# Shaping a minibinder against a TfoX/Sxy family protein

Target, a TfoX/Sxy family protein from Vibrio crassostreae: MISCESDKLVLSKKETRFKDLPNLRLSTVKLLLKAGINDVNKLRLVGSVSACLAINQVHNIEISEQFLLSIEGAIRGVHWSTFSQGIRSELWLEYVDARSCIDVVLRCSDCVE

Starting binder, 78 residues: MSEEKIIKYLKARIKILKKEAAKIIQSYKENGNSKEELQELADRILERMFSKFKKYHSSEGYKKVEKEAEKEIYSLIN

Predicted structure:
Amino acid sequence: MISCESDKLVLSKKETRFKDLPNLRLSTVKLLLKAGINDVNKLRLVGSVSACLAINQVHNIEISEQFLLSIEGAIRGVHWSTFSQGIRSELWLEYVDARSCIDVVLRCSDCVE
Amino acid sequence: MSEEKIIKYLKARIKILKKEAAKIIQSYKENGNSKEELQELADRILERMFSKFKKYHSSEGYKKVEKEAEKEIYSLIN
Repeated sequence: MISCESDKLVLSKKETRFKDLPNLRLSTVKLLLKAGINDVNKLRLVGSVSACLAINQVHNIEISEQFLLSIEGAIRGVHWSTFSQGIRSELWLEYVDARSCIDVVLRCSDCVE
Repeated sequence: MSEEKIIKYLKARIKILKKEAAKIIQSYKENGNSKEELQELADRILERMFSKFKKYHSSEGYKKVEKEAEKEIYSLIN
């Protein structure tokens, strides 16, 4: 009884697929997979900013704010358009900050952390 | 890393972040956000710019860069 409910919850979480999440087009799922983010649990673990950084670095494509919000919405289970202006700006600044650290390090061989 | 290298790195990073910050602040203004909301946004932007470098706060170079960034960001909301 309790074991059966536990097993069902575990199987449900393990079987949650990208197609079950809002906002994610097939093309976006392919980008995630090729960047090494190969299931929903991994996506939730790394977060939207890190996922977008991986996609940016692996595929050499520019990340839009809407693309970032689509992934964050997928993680949270909400449509990206429902995010407040504050959440959008904070998330975008977090991504730009993280990317700027990578960009500056690559341009400055003497900059060591 | 030397103080000179840290300040150079910080300046390069702020240049990138300032460009994006200006876009966000302009969007808030166009949406009719209050002066208080714009002030809070500017404060958050500045916190993000410097949070990883707070251990250098006693450096004159850091203080100069921080003051210039504050002036630039706050000018965008007025």

The site is a helical stretch of the target from Gln85 to Cys111. Binder helix 1 lies along target Trp92, Leu93, Val96 and Val104, while helix 2 sets positive side chains against target Glu90 and Asp97. All structures and binding effects here, however plausible, are computed rather than measured.

Each mutant makes its swaps in the running best binder, initially the starting design.

## The two helices along the site

Can I order A12V with E20G without worrying about losing binding?

Result: No, binding is predicted to drop. Binder Ala12 originally touches target Val104, while binder Glu20 hydrogen-bonds to target Trp92 and rests against Val96. The mutant cannot be placed reliably. Glycine removes a contacting side chain and may loosen the helix, but either swap could be responsible.

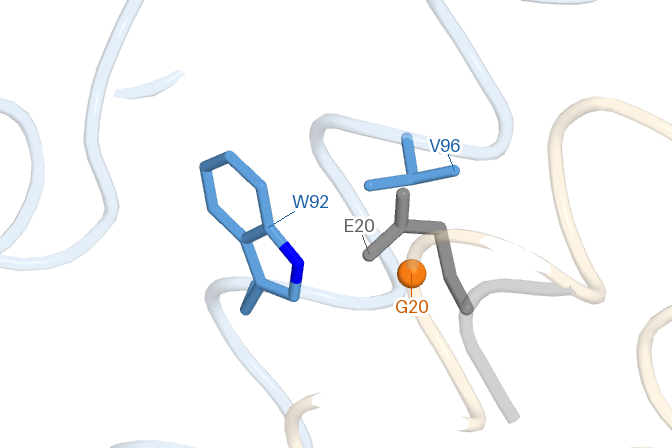
E20G beside target Trp92 and Val96, with the old side chain gray, the new one orange and target residues blue. The close-ups each come from a single predicted structure, whose polar contacts are dashed; a bond that most other predictions lack is treated as absent in the text.

Does R13P with I24L reduce the binder's affinity for the target?

Result: Yes, predicted affinity decreases. Binder Arg13 starts with a salt bridge to target Asp97, and binder Ile24 sits against target Trp92 and Leu93. No dependable pose emerges. Proline cannot keep the bridge and tends to break helices, making it the likelier culprit.

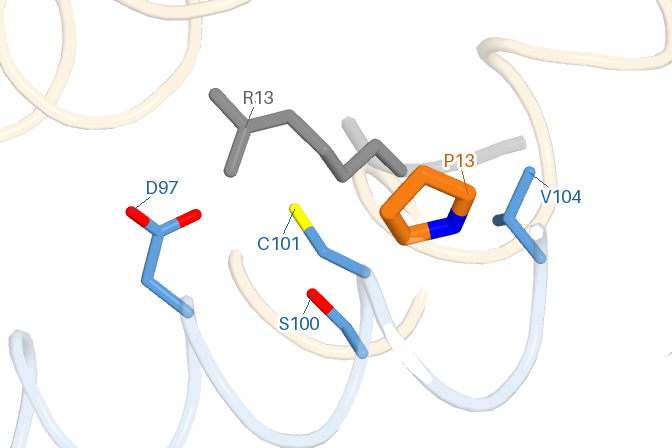
R13P near target Asp97, Ser100, Cys101 and Val104.

Would I24M with K52R improve, impair or maintain binding?

Result: A large improvement is predicted, and this becomes the running best. Binder Met24 keeps isoleucine's contacts with target Trp92 and Leu93 and also reaches Ser89. Binder Arg52 keeps lysine's salt bridge to target Asp97 and adds packing against Cys101, although binder Arg48 loses its bridge to that aspartate. Longer reach may help at both swapped positions.

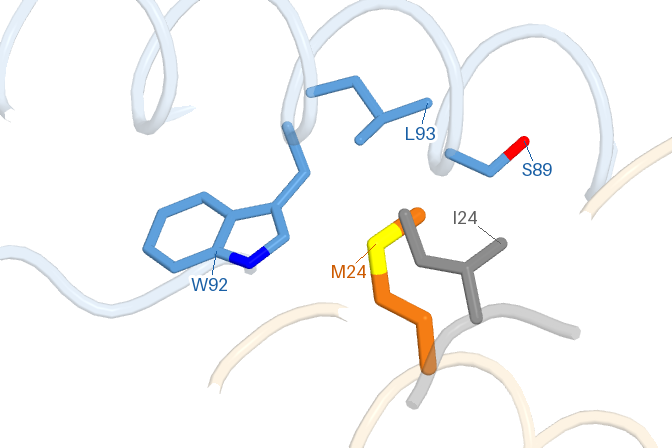
I24M against target Ser89, Trp92 and Leu93.

Can I order N31Y with R44H without risking binding?

Result: No, binding is expected to fall. Binder position 31 only grazes target Gln85 either way. Binder Arg44 hydrogen-bonds to target Ser89 and pairs with Glu90, whereas histidine merely brushes target Glu90 and Leu93. A shorter, mostly neutral side chain probably serves this acidic spot poorly.

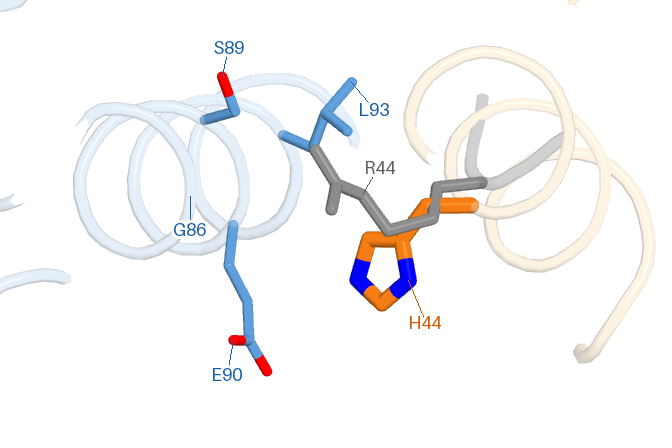
R44H near target Ser89, Glu90 and Leu93.

Does I6M with M24H reduce affinity?

Result: Yes, predicted affinity falls sharply, and the mutant's placement is uncertain. Binder Ile6 has no lasting target contact, but Met24 nestles against target Ser89, Trp92 and Leu93. A rigid, polar histidine ring may fit this largely greasy patch badly.

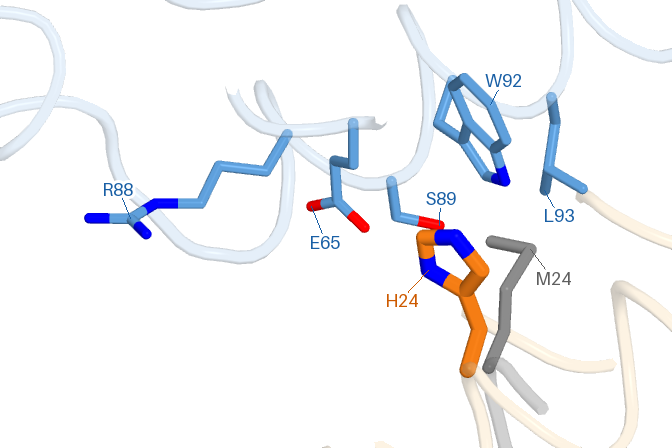
M24H near target Ser89, Trp92 and Leu93.

## From target Glu90 toward Val104

Would Y9H with R52Q improve, impair or maintain binding?

Result: It is predicted to impair binding. Binder His9 touches target Val104 as tyrosine does, but binder Gln52 gives up both the salt bridge to target Asp97 and the packing against Cys101. Losing the arginine is the more plausible cause.

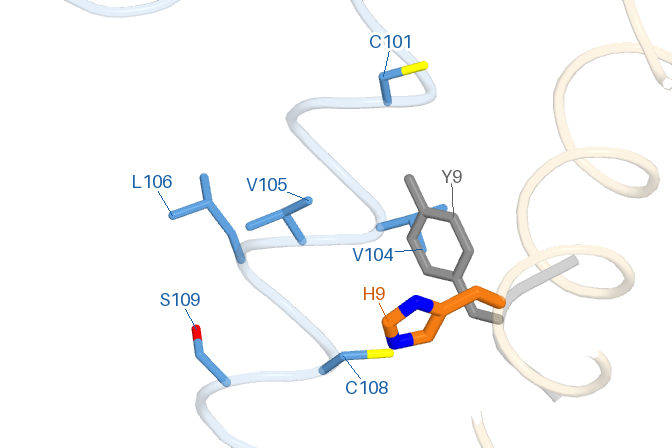
Y9H near target Val104, Val105 and Cys108.

Can I order I6G with Y9M and expect to keep binding?

Result: Yes, modelled binding holds about steady, and the running best stays. Binder position 6 makes no stable target contact either way. Binder Met9 keeps the contact with target Val104 and adds Cys108, suggesting that this packing does not require an aromatic ring.

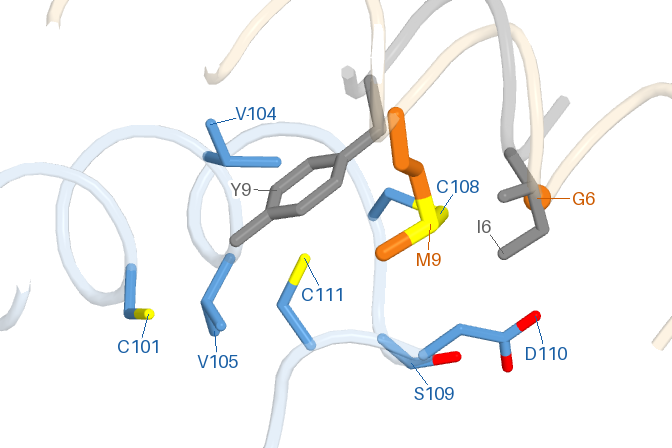
Y9M and I6G with target Val104, Cys108 and Cys111.

Does L17M with R48V reduce affinity?

Result: No, predicted affinity increases, and both swaps carry forward. Binder Leu17 touches target Val96, Asp97 and Ser100, while binder Arg48 bridges to target Glu90 and lies along Leu93, Glu94 and Asp97. Each replacement keeps only target Asp97 here.

Elsewhere, binder Arg13 gains a hydrogen bond to the backbone of target Asp97, and binder Arg44 trades its bond to target Ser89 for packing against Glu90. These contacts do not clearly explain the gain.

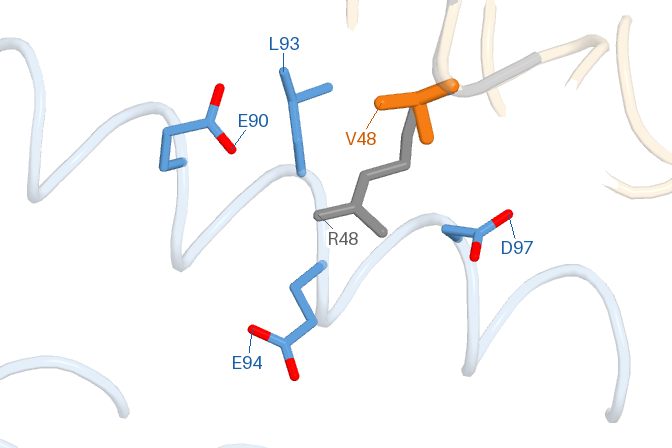
R48V beside target Glu90, Leu93, Glu94 and Asp97.

Would R44Q with R52A improve, impair or maintain binding?

Result: A severe loss is predicted, with no trustworthy pose. Binder Arg44 and Arg52 pair with target Glu90 and Asp97, respectively. Neither replacement is charged, so losing both salt bridges is a likely explanation, though their shares cannot be separated.

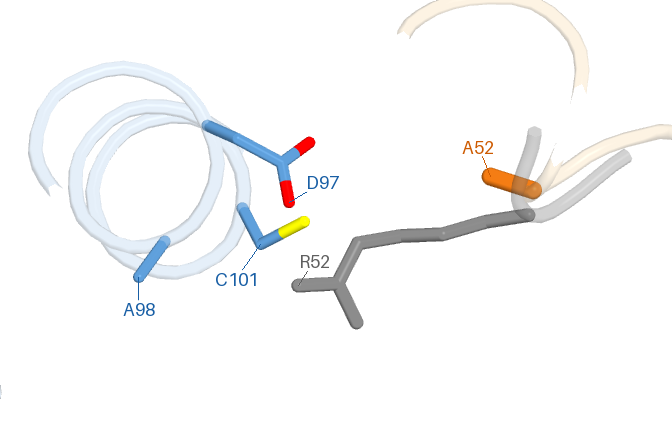
R52A, laid onto the earlier design's pose, near target Asp97, Ala98 and Cys101.

Can I order R13Y with I16K without worrying about losing binding?

Result: Yes, binding is expected to improve, making this the running best. Binder Tyr13 replaces arginine's salt bridge to target Asp97 with a hydrogen bond and still lies against Ser100 and Cys101. Binder Lys16 keeps isoleucine's contact with target Ser100, reaches Val104 and forms a salt bridge with Asp103.

That new charge pair may outweigh the loss of binder Glu20's hydrogen bond to target Trp92, but neither swap is tested alone.

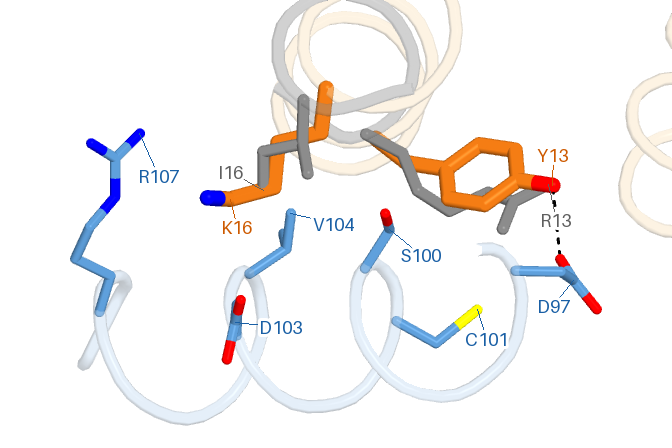
R13Y and I16K against target Asp97, Ser100, Asp103 and Val104.

## Across the binding face and its surroundings

Does S58D with K71R reduce affinity?

Result: No, computed affinity is about the same, and neither swap is kept. Binder position 58 lies in a loop and 71 in helix 3. Neither holds a target contact before or after, which probably explains the tolerance.

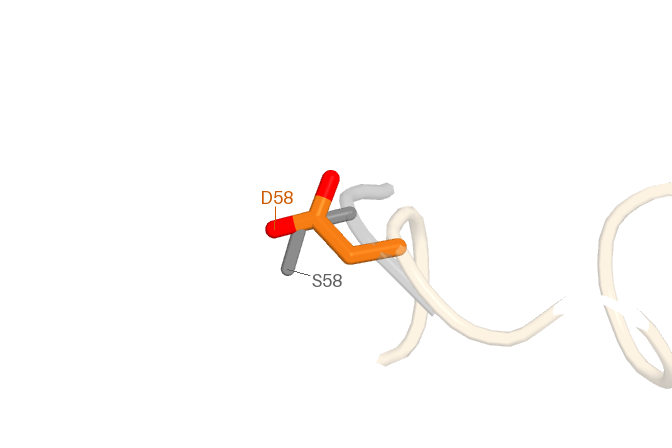
S58D, with no target residue close enough to draw.

Would K5R with A12M improve, impair or maintain binding?

Result: It is predicted to maintain binding, leaving the running best unchanged. Binder position 5 shifts its glancing contact from target Asp110 and Cys111 to Val112. Binder Met12 keeps alanine's contact with target Val104 and adds Arg107, without evident benefit.

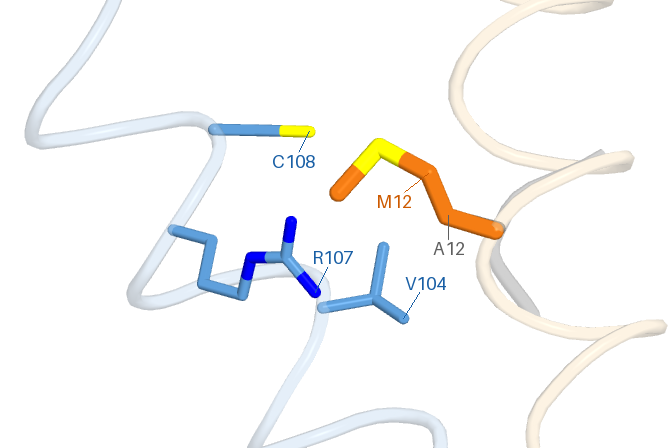
A12M near target Val104, Arg107 and Cys108.

Can I order Y9M with A12M without risking binding?

Result: Yes, binding is expected to hold steady, though the swaps are not adopted. Both binder positions stay on target Val104. Binder Met9 exchanges target Cys111 for Val105 and Cys108, and binder Met12 again reaches target Arg107. This patch seems to accept several nonpolar shapes.

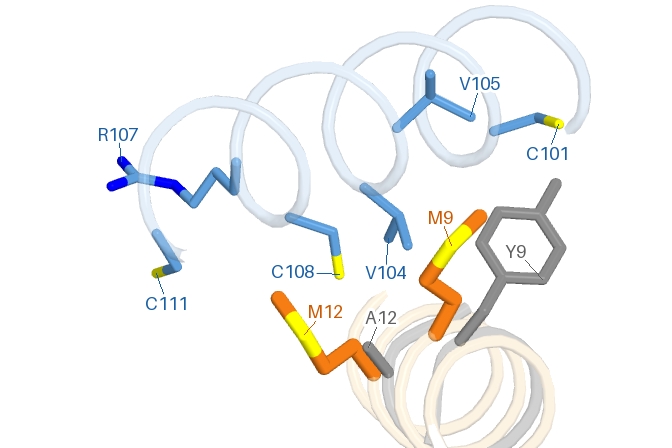
Y9M and A12M around target Val104, Val105, Arg107 and Cys108.

Does Y13K with I45Q reduce affinity?

Result: Yes, predicted affinity drops steeply, and no reliable complex emerges. Binder Tyr13 hydrogen-bonds to target Asp97 and covers Ser100 and Cys101, while binder Ile45 meets target Leu93. Since arginine serves at binder position 13 in earlier designs, positive charge alone is an unlikely cause. Losing the ring, or placing polar glutamine against leucine, may matter more.

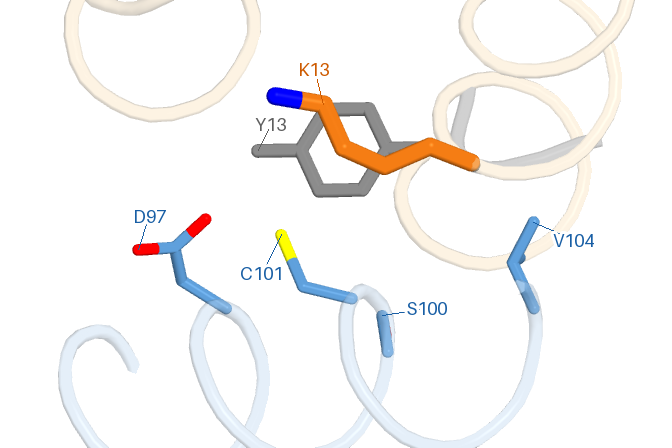
Y13K, laid onto the earlier design's pose, near target Asp97, Ser100 and Cys101.

Would A12M with Y74R improve, impair or maintain binding?

Result: Modelled binding is roughly maintained, and the running best stands. Binder Met12 touches target Val104 just as alanine does, and binder position 74, in helix 3, has no persistent target contact in either form. Extra bulk at position 12 again seems merely tolerated.

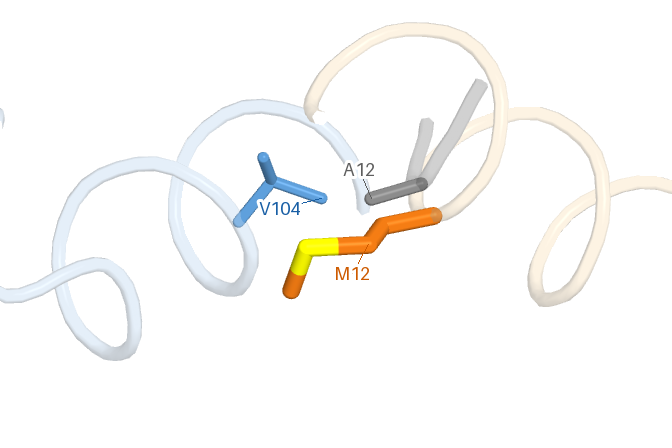
A12M beside target Val104.

Can I order M1Q with L41A and expect to keep binding?

Result: No, a large drop is predicted. Binder Gln1 loses methionine's contact with target Cys111. Binder Leu41 only skims target Ser89, and alanine skims that residue and target Gln85.

The pose also shifts: the binder gains contacts with target Gln85, Gly86 and Leu93, but its Ala12 leaves target Val104 and its Lys16 stops packing against target Ser100 and Asp103. Binder Met1 may anchor one end, or Leu41 may support the binder's own fold.

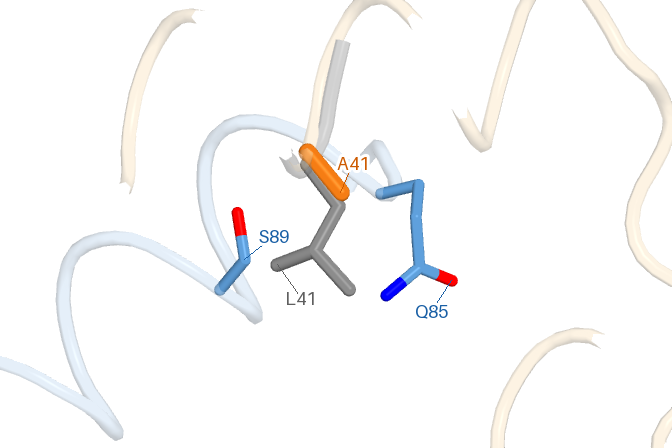
L41A near target Gln85 and Ser89, with the old binder laid onto the new pose.

## The whole interface

The overall best carries R13Y, I16K, L17M, I24M, R48V and K52R, and is predicted to bind far better than the start.

Its sequence: MSEEKIIKYLKAYIKKMKKEAAKMIQSYKENGNSKEELQELADRILEVMFSRFKKYHSSEGYKKVEKEAEKEIYSLIN

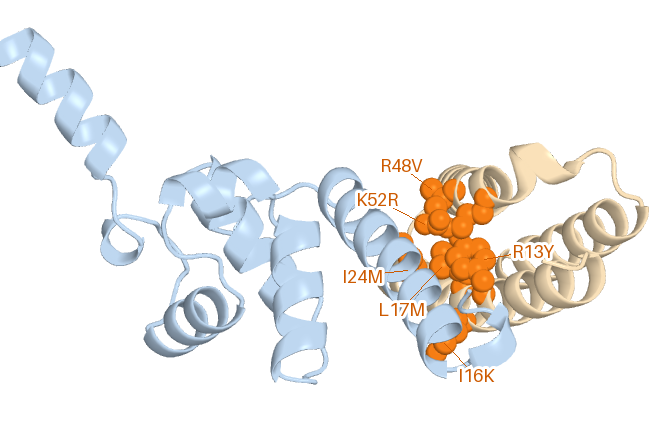
The final complex, with the target pale blue, the binder pale orange and side chains that differ from the start as orange spheres.

The predictions favor nonpolar packing flanked by positive charges. Binder Met17, Met24, Ile45 and Val48 together cover target Trp92, Leu93 and Val96. Binder Arg44, Arg52 and Lys16 pair with target Glu90, Asp97 and Asp103, respectively, while binder Glu20 pairs with target Arg99. Binder Tyr13, Tyr28 and Asn33 supply hydrogen bonds to target Asp97, Ser89 and Gln85. Around target Val104, binder position 9 accepts tyrosine or methionine, and position 12 alanine or methionine.

Because the swaps come in pairs, advice on single binder positions is inference. Still, the predictions argue against neutralizing Arg44 or Arg52, putting polar residues at 24 or 45, placing proline or glycine in the contacting middle of helix 1, and replacing Met1 while trimming Leu41.